User: Which surface of 6,7-dimethyl-8-ribityllumazine synthase does this 68-residue minibinder cover?

Target: MAIFEGSFTTASNLKVGIVVARFNDLITNKILSGCLDCLKRHGLDTSETSETLDIVWVPGSFELPIAAKTLLKKSNYDVLISLGAVIRGETSHYDVVISEASKGIAQVSYDYDVPIIFGVLTTDSMQQALERAGIKNNLGWNYALQAIEMGSLIKNLN

Starting binder: SEEMERRLRRYNAEYDRLSMLYIRAKAELARGGVSREVYERRRREKLKVREAMEAVIAEALAMLRAAQ

Backbone model:
């Protein structure tokens, strides 16, 4: 019996791509900050000259799948992280955006055999979003941990 | 609270609006369509609202912690 697990000590060996939505960018910037802090503390170069981290900004969460697909066509990544924030009441398209983003990201991940972490915050209020993107409970940190785990796991299996 | 939620949404809407103006000015600066002074004004306006909003966010998070 073989047991395969991801590693948190090999993040410096990973090439990571982040696609992040500008809509509600006060929230998505906080989530992104949590991701970057986690990646940096696990040894990934998060400097502006990094060759192992790329960040792509898109208008909204609906655009996350096409940006992820385009990024995967351009370069080899071990894992992507998709980040967004959709708050009920900001648009009449709330359910459509969430559904299309989640389905699209899953499809791109399967089509390219690259894990893509789905870090799109979906809340009923701004207060809920701020709580989940706070210093103490920043979900961006958890998304980056998942990315390190999945990126290293898939890399080990290849 | 409902009042805090309305304040947060108002600030977020203003910040999104200023972010759009900033992005447009940045693109126009690259094309020579606006001056550097207009670009810097948009950048400062966006940053000022962000600073004001961070104070409101700190207040909101303190209220949430006190309710727990």
């Amino acid at each position: 019996m073989a047991i395969f697990e991801g590693s948190f000590t090999t993040a410096s060996n990973l090439k990571v791509g982040i696609v992040v939505a500008r809509f509600n960018d006060l929230i998505t910037n906080k989530i992104l900050s949590g991701c970057l802090d986690c990646l940096k503390r696990h040894g990934l170069d998060t400097s502006e000259t990094s060759e192992t981290l790329d960040i792509v900004w898109v208008p909204g969460s609906f655009e996350l799948p096409i940006a992820a697909k385009t990024l995967l066509k351009k370069s080899n990544y071990d894992v992507l992280i998709s980040l967004g924030a959709v708050i009920r009441g900001e648009t009449s398209h709330y359910d459509v955006v969430i559904s299309e983003a989640s389905k699209g990201i899953a499809q791109v991940s399967y089509d390219y055999d690259v894990p893509i972490i789905f870090g799109v915050l979906t809340t009923d209020s701004m207060q809920q979003a701020l709580e989940r993107a706070g210093i103490k409970n920043n979900l961006g940190w958890n998304y980056a941990l998942q990315a390190i785990e999945m990126g290293s796991l898939i890399k080990n299996l290849n | 609270s409902e009042e805090m939620e309305r304040r947060l949404r108002r600030y977020n809407a203003e910040y999104d609006r200023l972010s759009m103006l900033y992005i447009r000015a940045k693109a126009e600066l690259a094309r020579g369509g606006v001056s550097r002074e207009v670009y810097e004004r948009r950048r400062r306006e966006k940053l000022k609202v962000r600073e004001a909003m961070e104070a409101v966010i700190a207040e909101a998070l303190a209220m949430l912690r006190a309710a727990q």

Expert: Its two helices lie across a patch of target helices and loops, where hydrophobic side chains sit among polar and charged ones. All structures and binding effects discussed here are computed predictions, not measurements.

User: Binder Asn12, in the first helix, hydrogen-bonds to target Asn24 and Glu90 and rests against Met126. Does N12K reduce affinity?

Expert: Yes, it reduces predicted affinity, and no reliable binding mode emerges. Lysine is probably too long to reproduce the amide's hydrogen bonds.

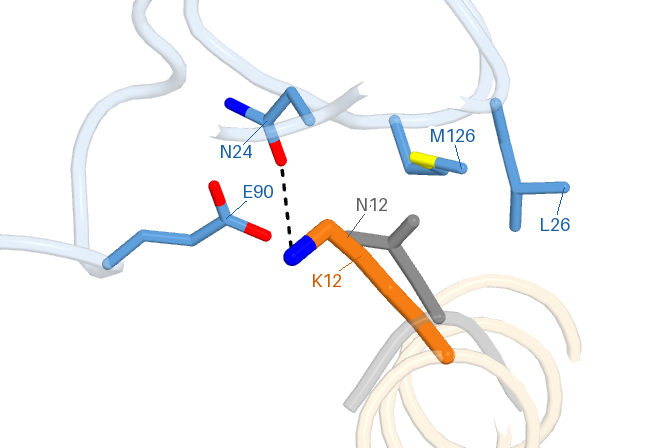
N12K, with the old side chain gray, the new one orange, and target Asn24, Leu26, Glu90 and Met126 blue. Dashes in these pictures mark polar contacts in a single prediction; the discussion ignores those that don't recur across predictions.

User: Binder Ser19, further along that helix, grazes target Asp25. Does S19F compromise binding relative to the incumbent, still the starting design?

Expert: Yes, predicted binding suffers severely. The mutant cannot be placed with confidence, perhaps because the ring crowds the target loop.

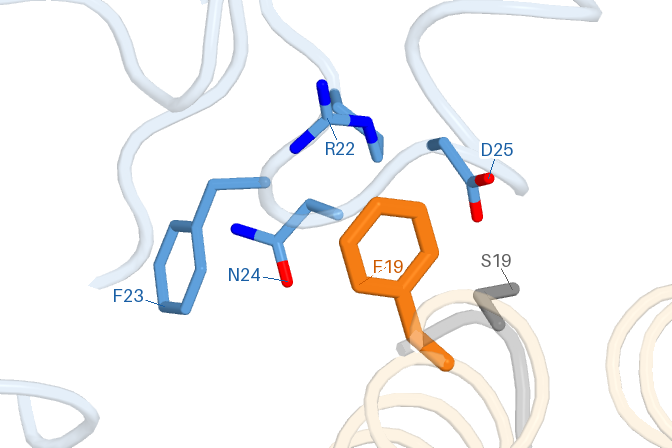
S19F overlaid on the earlier pose, beside target Arg22, Phe23, Asn24 and Asp25.

User: Leu8, in the binder's first helix, nestles against target Met126, Gln127 and Leu130. Is L8V likely to hurt the interaction?

Expert: Yes, it is predicted to hurt badly, leaving no dependable pose. Valine is shorter and branches near the backbone, so it may fail to reach this patch.

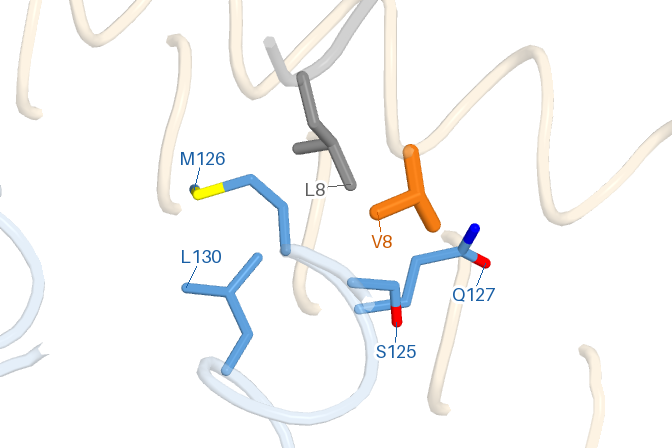
L8V overlaid on the earlier pose, near target Met126, Gln127 and Leu130.

User: Binder Met53, in the second helix, leans on target Leu26. How does M53Y change affinity?

Expert: It lowers predicted affinity. The binding mode becomes uncertain, and a rigid, bulky ring plausibly fits less well than flexible methionine.

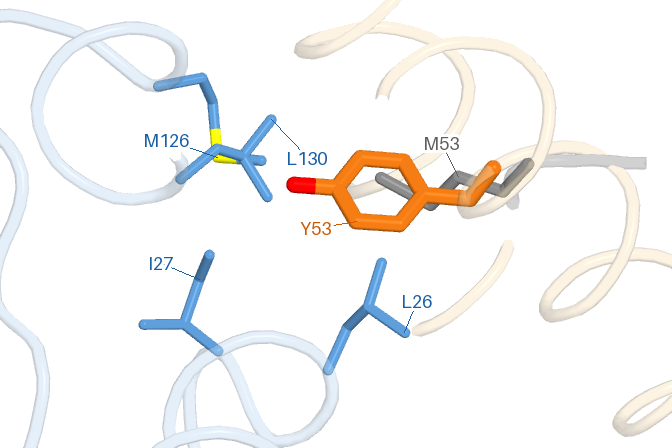
M53Y overlaid on the earlier pose, near target Leu26, Ile27, Met126 and Leu130.

User: Back at binder Ser19, with its faint contact to target Asp25, does S19T reduce affinity?

Expert: No, modelled affinity is about the same, so the incumbent stays. Threonine touches target Arg22 and seems small enough to fit where phenylalanine does not.

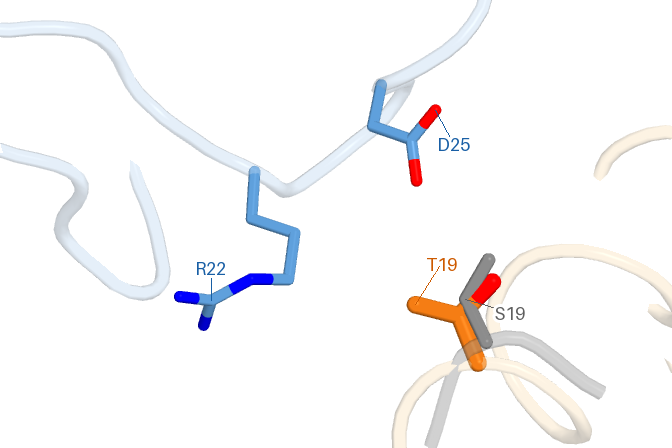
S19T with target Arg22 and Asp25.

User: Asp16, in the binder's first helix, sits near target Asp25, another negative charge. Does D16N compromise binding?

Expert: No, it is a predicted improvement and becomes the incumbent. Asn16 lies against target Phe23 and hydrogen-bonds to both the backbone and side chain of target Asn24. Binder Lys46 also gains a salt bridge to target Asp25. The neutral amide likely relieves repulsion while adding a hydrogen-bond donor.

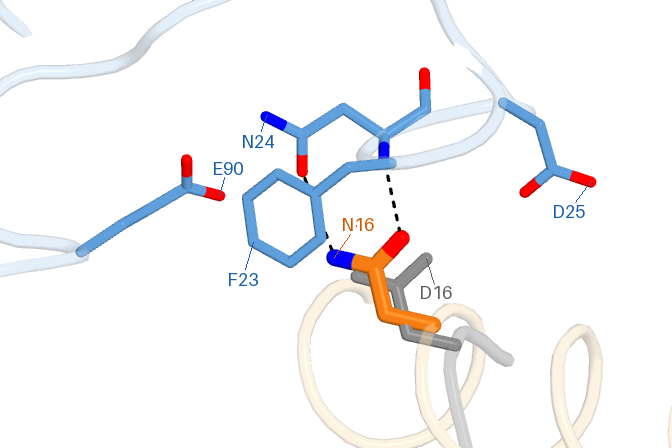
D16N with target Phe23, Asn24, Asp25 and Glu90.

User: Would M53H, replacing the binder methionine against target Leu26, hurt the interaction?

Expert: Yes, it is expected to. Histidine still meets Leu26, but the binder shifts, and its Ser19 and Lys46 lose their hydrogen bond and salt bridge to target Asp25. A polar ring may suit this hydrophobic spot poorly.

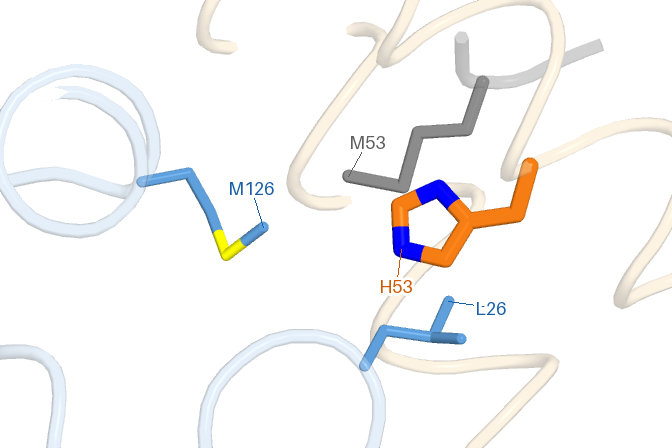
M53H with target Leu26 and Met126.

User: In the binder's first helix, Arg9 hydrogen-bonds to the backbone of target Arg88 and Asp124, while Asn16 engages target Phe23 and Asn24. How does R9Y+N16M change affinity?

Expert: Computed affinity falls sharply, with no trustworthy pose. Both mutations probably sacrifice hydrogen bonds to target loops, but their effects cannot be separated.

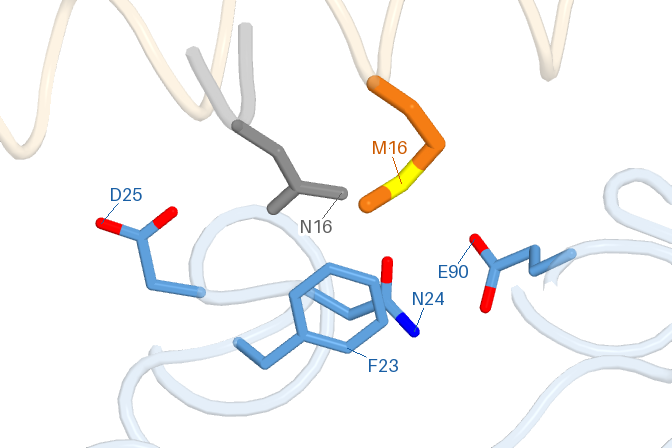
N16M overlaid on the earlier pose, near target Phe23, Asn24, Asp25 and Glu90.

User: Binder Glu5, early in the first helix, touches target Ser125 and Met126, and hydrogen-bonds to the Met126 and Gln127 backbone and the Gln127 side chain. Does E5R reduce affinity?

Expert: Yes, the predicted loss is large, and the binder's placement is unresolved. Glutamate can accept hydrogen bonds from backbone NH groups at the start of a target helix, a role arginine presumably cannot fill.

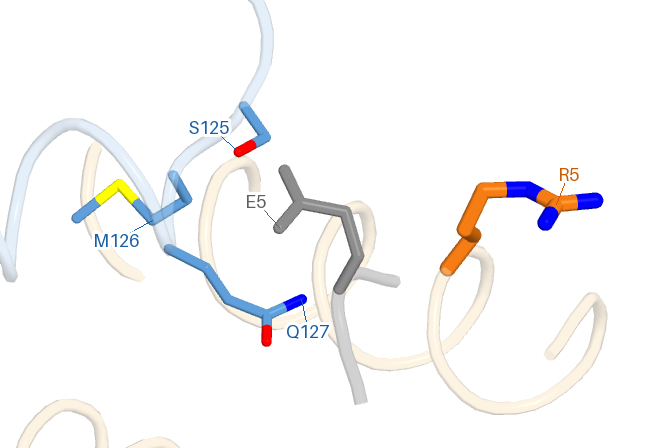
E5R overlaid on the earlier pose, beside target Ser125, Met126 and Gln127.

User: Does N12L, replacing the binder amide that links target Asn24 and Glu90, compromise binding?

Expert: Yes, modelled binding is far worse, without a convincing pose. Leucine is similar in size but its side chain cannot hydrogen-bond, suggesting that those polar links matter.

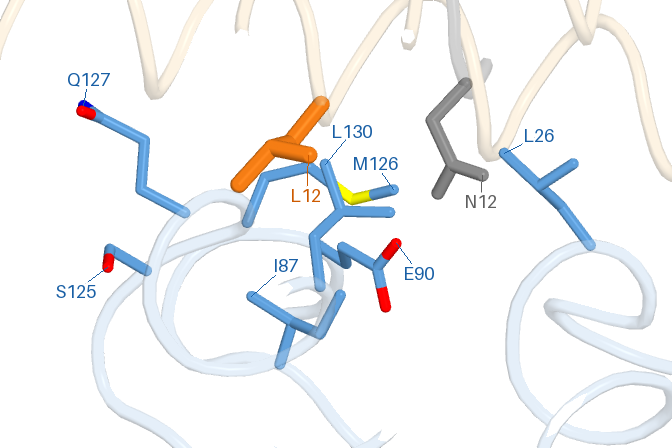
N12L overlaid on the earlier pose, with target residues including Leu26, Glu90 and Met126.

User: Binder Ile23, in the first helix, rests on target Arg22, while binder Leu61, in the second, has no steady contact in the incumbent. Is I23Y+L61E likely to hurt?

Expert: No, it is predicted to help, and this mutant becomes the incumbent. Tyr23 keeps the Arg22 contact, and Glu61 forms a salt bridge with target Lys30. Target Asp25 gains a hydrogen bond from binder Tyr15 but loses its links to binder Ser19 and Lys46. The new charge pair may contribute, though neither mutation is tested alone.

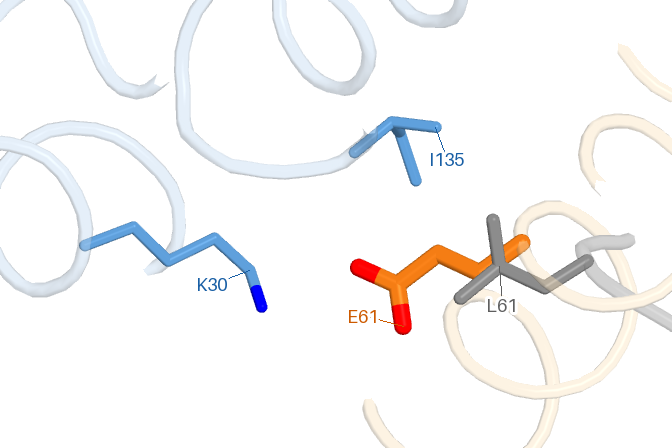
L61E with target Lys30 and Ile135, the old binder overlaid on the new pose.

User: Binder Tyr23 now lies against target Arg22. How does Y23D change affinity?

Expert: Predicted affinity hardly moves, so tyrosine stays. Aspartate makes a salt bridge with Arg22, which may compensate for the lost packing.

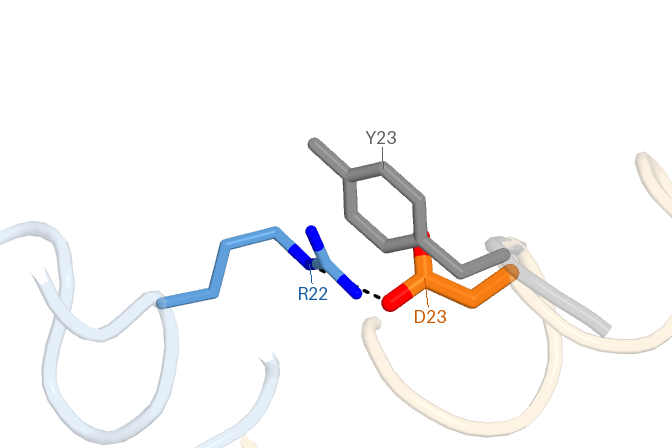
Y23D with target Arg22.

User: Binder Met53 still contacts target Leu26. Does M53A reduce affinity?

Expert: No, it raises predicted affinity, giving a new incumbent. Alanine only brushes Leu26, and binder Arg50 loses its contact with that residue, so the contacts do not explain the gain. Possibly a small side chain lets the helix settle more comfortably.

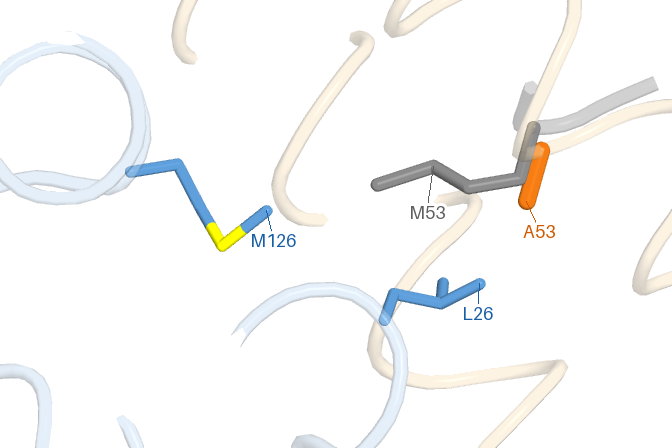
M53A with target Leu26 and Met126.

User: With binder Ala53 scarcely reaching target Leu26, does A53N compromise binding?

Expert: Yes, computed binding is much weaker. Asparagine does press against Leu26, but burying an amide beside a hydrocarbon likely costs more than the contact returns.

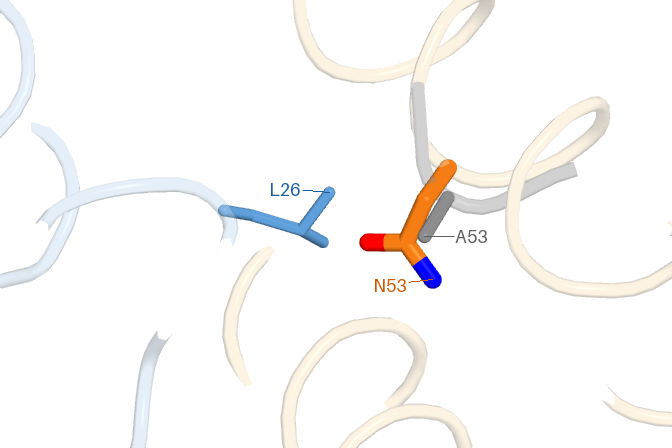
A53N with target Leu26.

User: Ile57, in the binder's second helix, contacts target Leu26 and Leu130. Is I57T likely to hurt?

Expert: Yes, a weaker interaction is predicted. Threonine keeps Leu26 but loses Leu130. Binder Ser1 and Glu5 lose hydrogen bonds to target Gln127, and binder Ser19 replaces Tyr15 in bonding to target Asp25. Spanning both leucines probably takes a larger hydrophobic side chain.

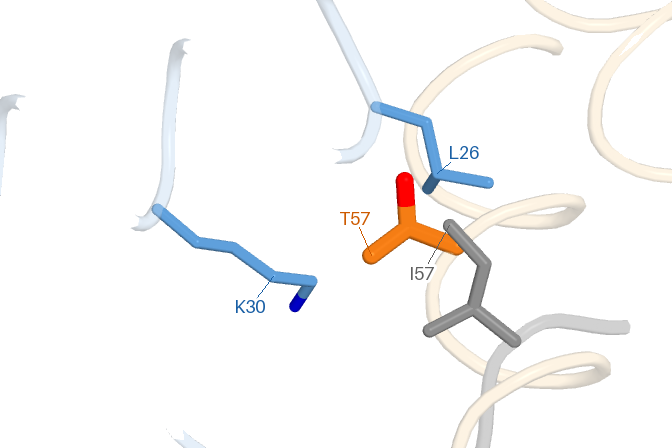
I57T with target Leu26 and Lys30, the old binder overlaid on the new pose.

User: How does L8M change affinity, given that binder Leu8 touches target Met126, Gln127 and Leu130?

Expert: Modelled affinity is essentially unchanged, so leucine stays. Methionine retains Met126 and Leu130, apparently having the reach valine lacks. Binder Glu61 and Leu64 gain contact with target Leu130, while Leu64 leaves target Glu131, and binder Ser1 and Glu5 lose hydrogen bonds to target Gln127.

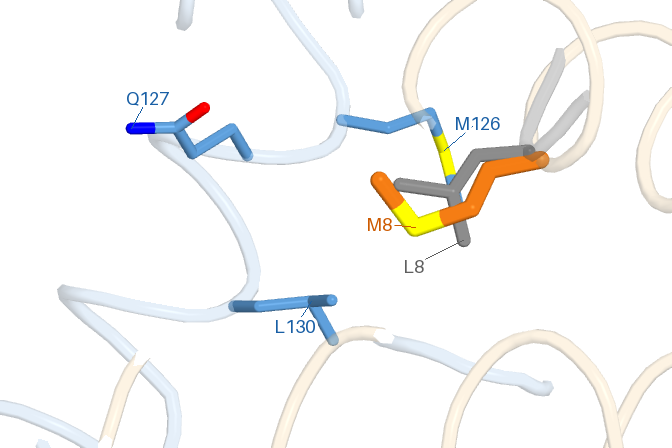
L8M with target Met126, Gln127 and Leu130.

User: Binder Glu5 hydrogen-bonds to target Met126 and Gln127, and binder Tyr23 rests on target Arg22. Does E5V+Y23W reduce affinity?

Expert: Yes, predicted affinity drops steeply, and no clear pose remains. Losing the glutamate is a plausible cause given E5R, but tryptophan may contribute too.

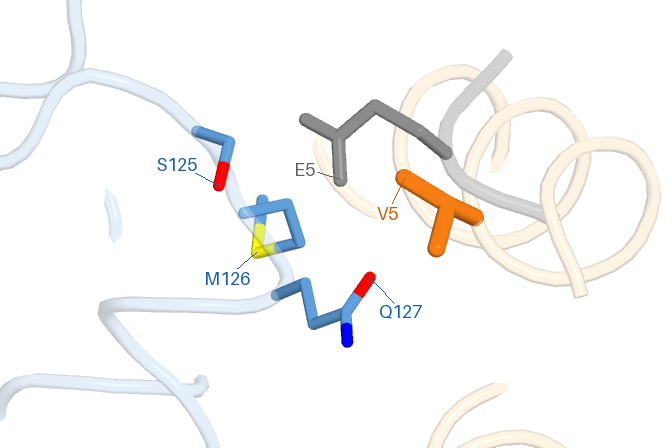
E5V with target Ser125, Met126 and Gln127.

User: Which design comes out best overall?

Expert: The one carrying D16N+I23Y+M53A+L61E. Its predicted binding is far better than that of the starting design, and its interface is modelled with confidence.

Its sequence: SEEMERRLRRYNAEYNRLSMLYYRAKAELARGGVSREVYERRRREKLKVREAAEAVIAEAEAMLRAAQ

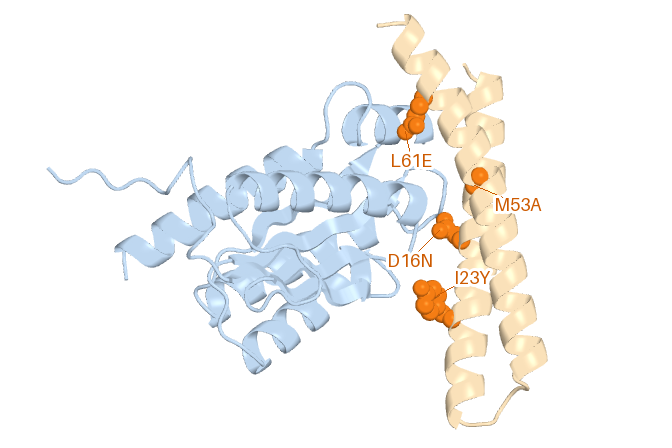
The final complex, with the target pale blue, the binder pale orange and side chains that differ from the start as orange spheres.

User: What does this target want from a binder?

Expert: The predictions favor a first helix that hydrogen-bonds precisely to the target, through binder Glu5, Asn12 and Asn16. Binder Arg9 and Tyr15 add further bonds, though neither is tested alone. Beside these, binder Leu8 and Ile57 cover target Leu26, Met126 and Leu130, and appear to need hydrophobic side chains with enough reach; methionine also serves at position 8.

They also favor alanine at binder position 53 and a small residue at 19. Binder Tyr23 and Glu61, facing target Arg22 and Lys30, are favored when introduced together, and aspartate does about as well at 23.

On the binder, the predictions argue against charge reversal at 5, valine at 8, lysine or leucine at 12, a negative charge at 16, a bulky ring at 19, rings or polar groups at 53, and a smaller, polar residue at 57.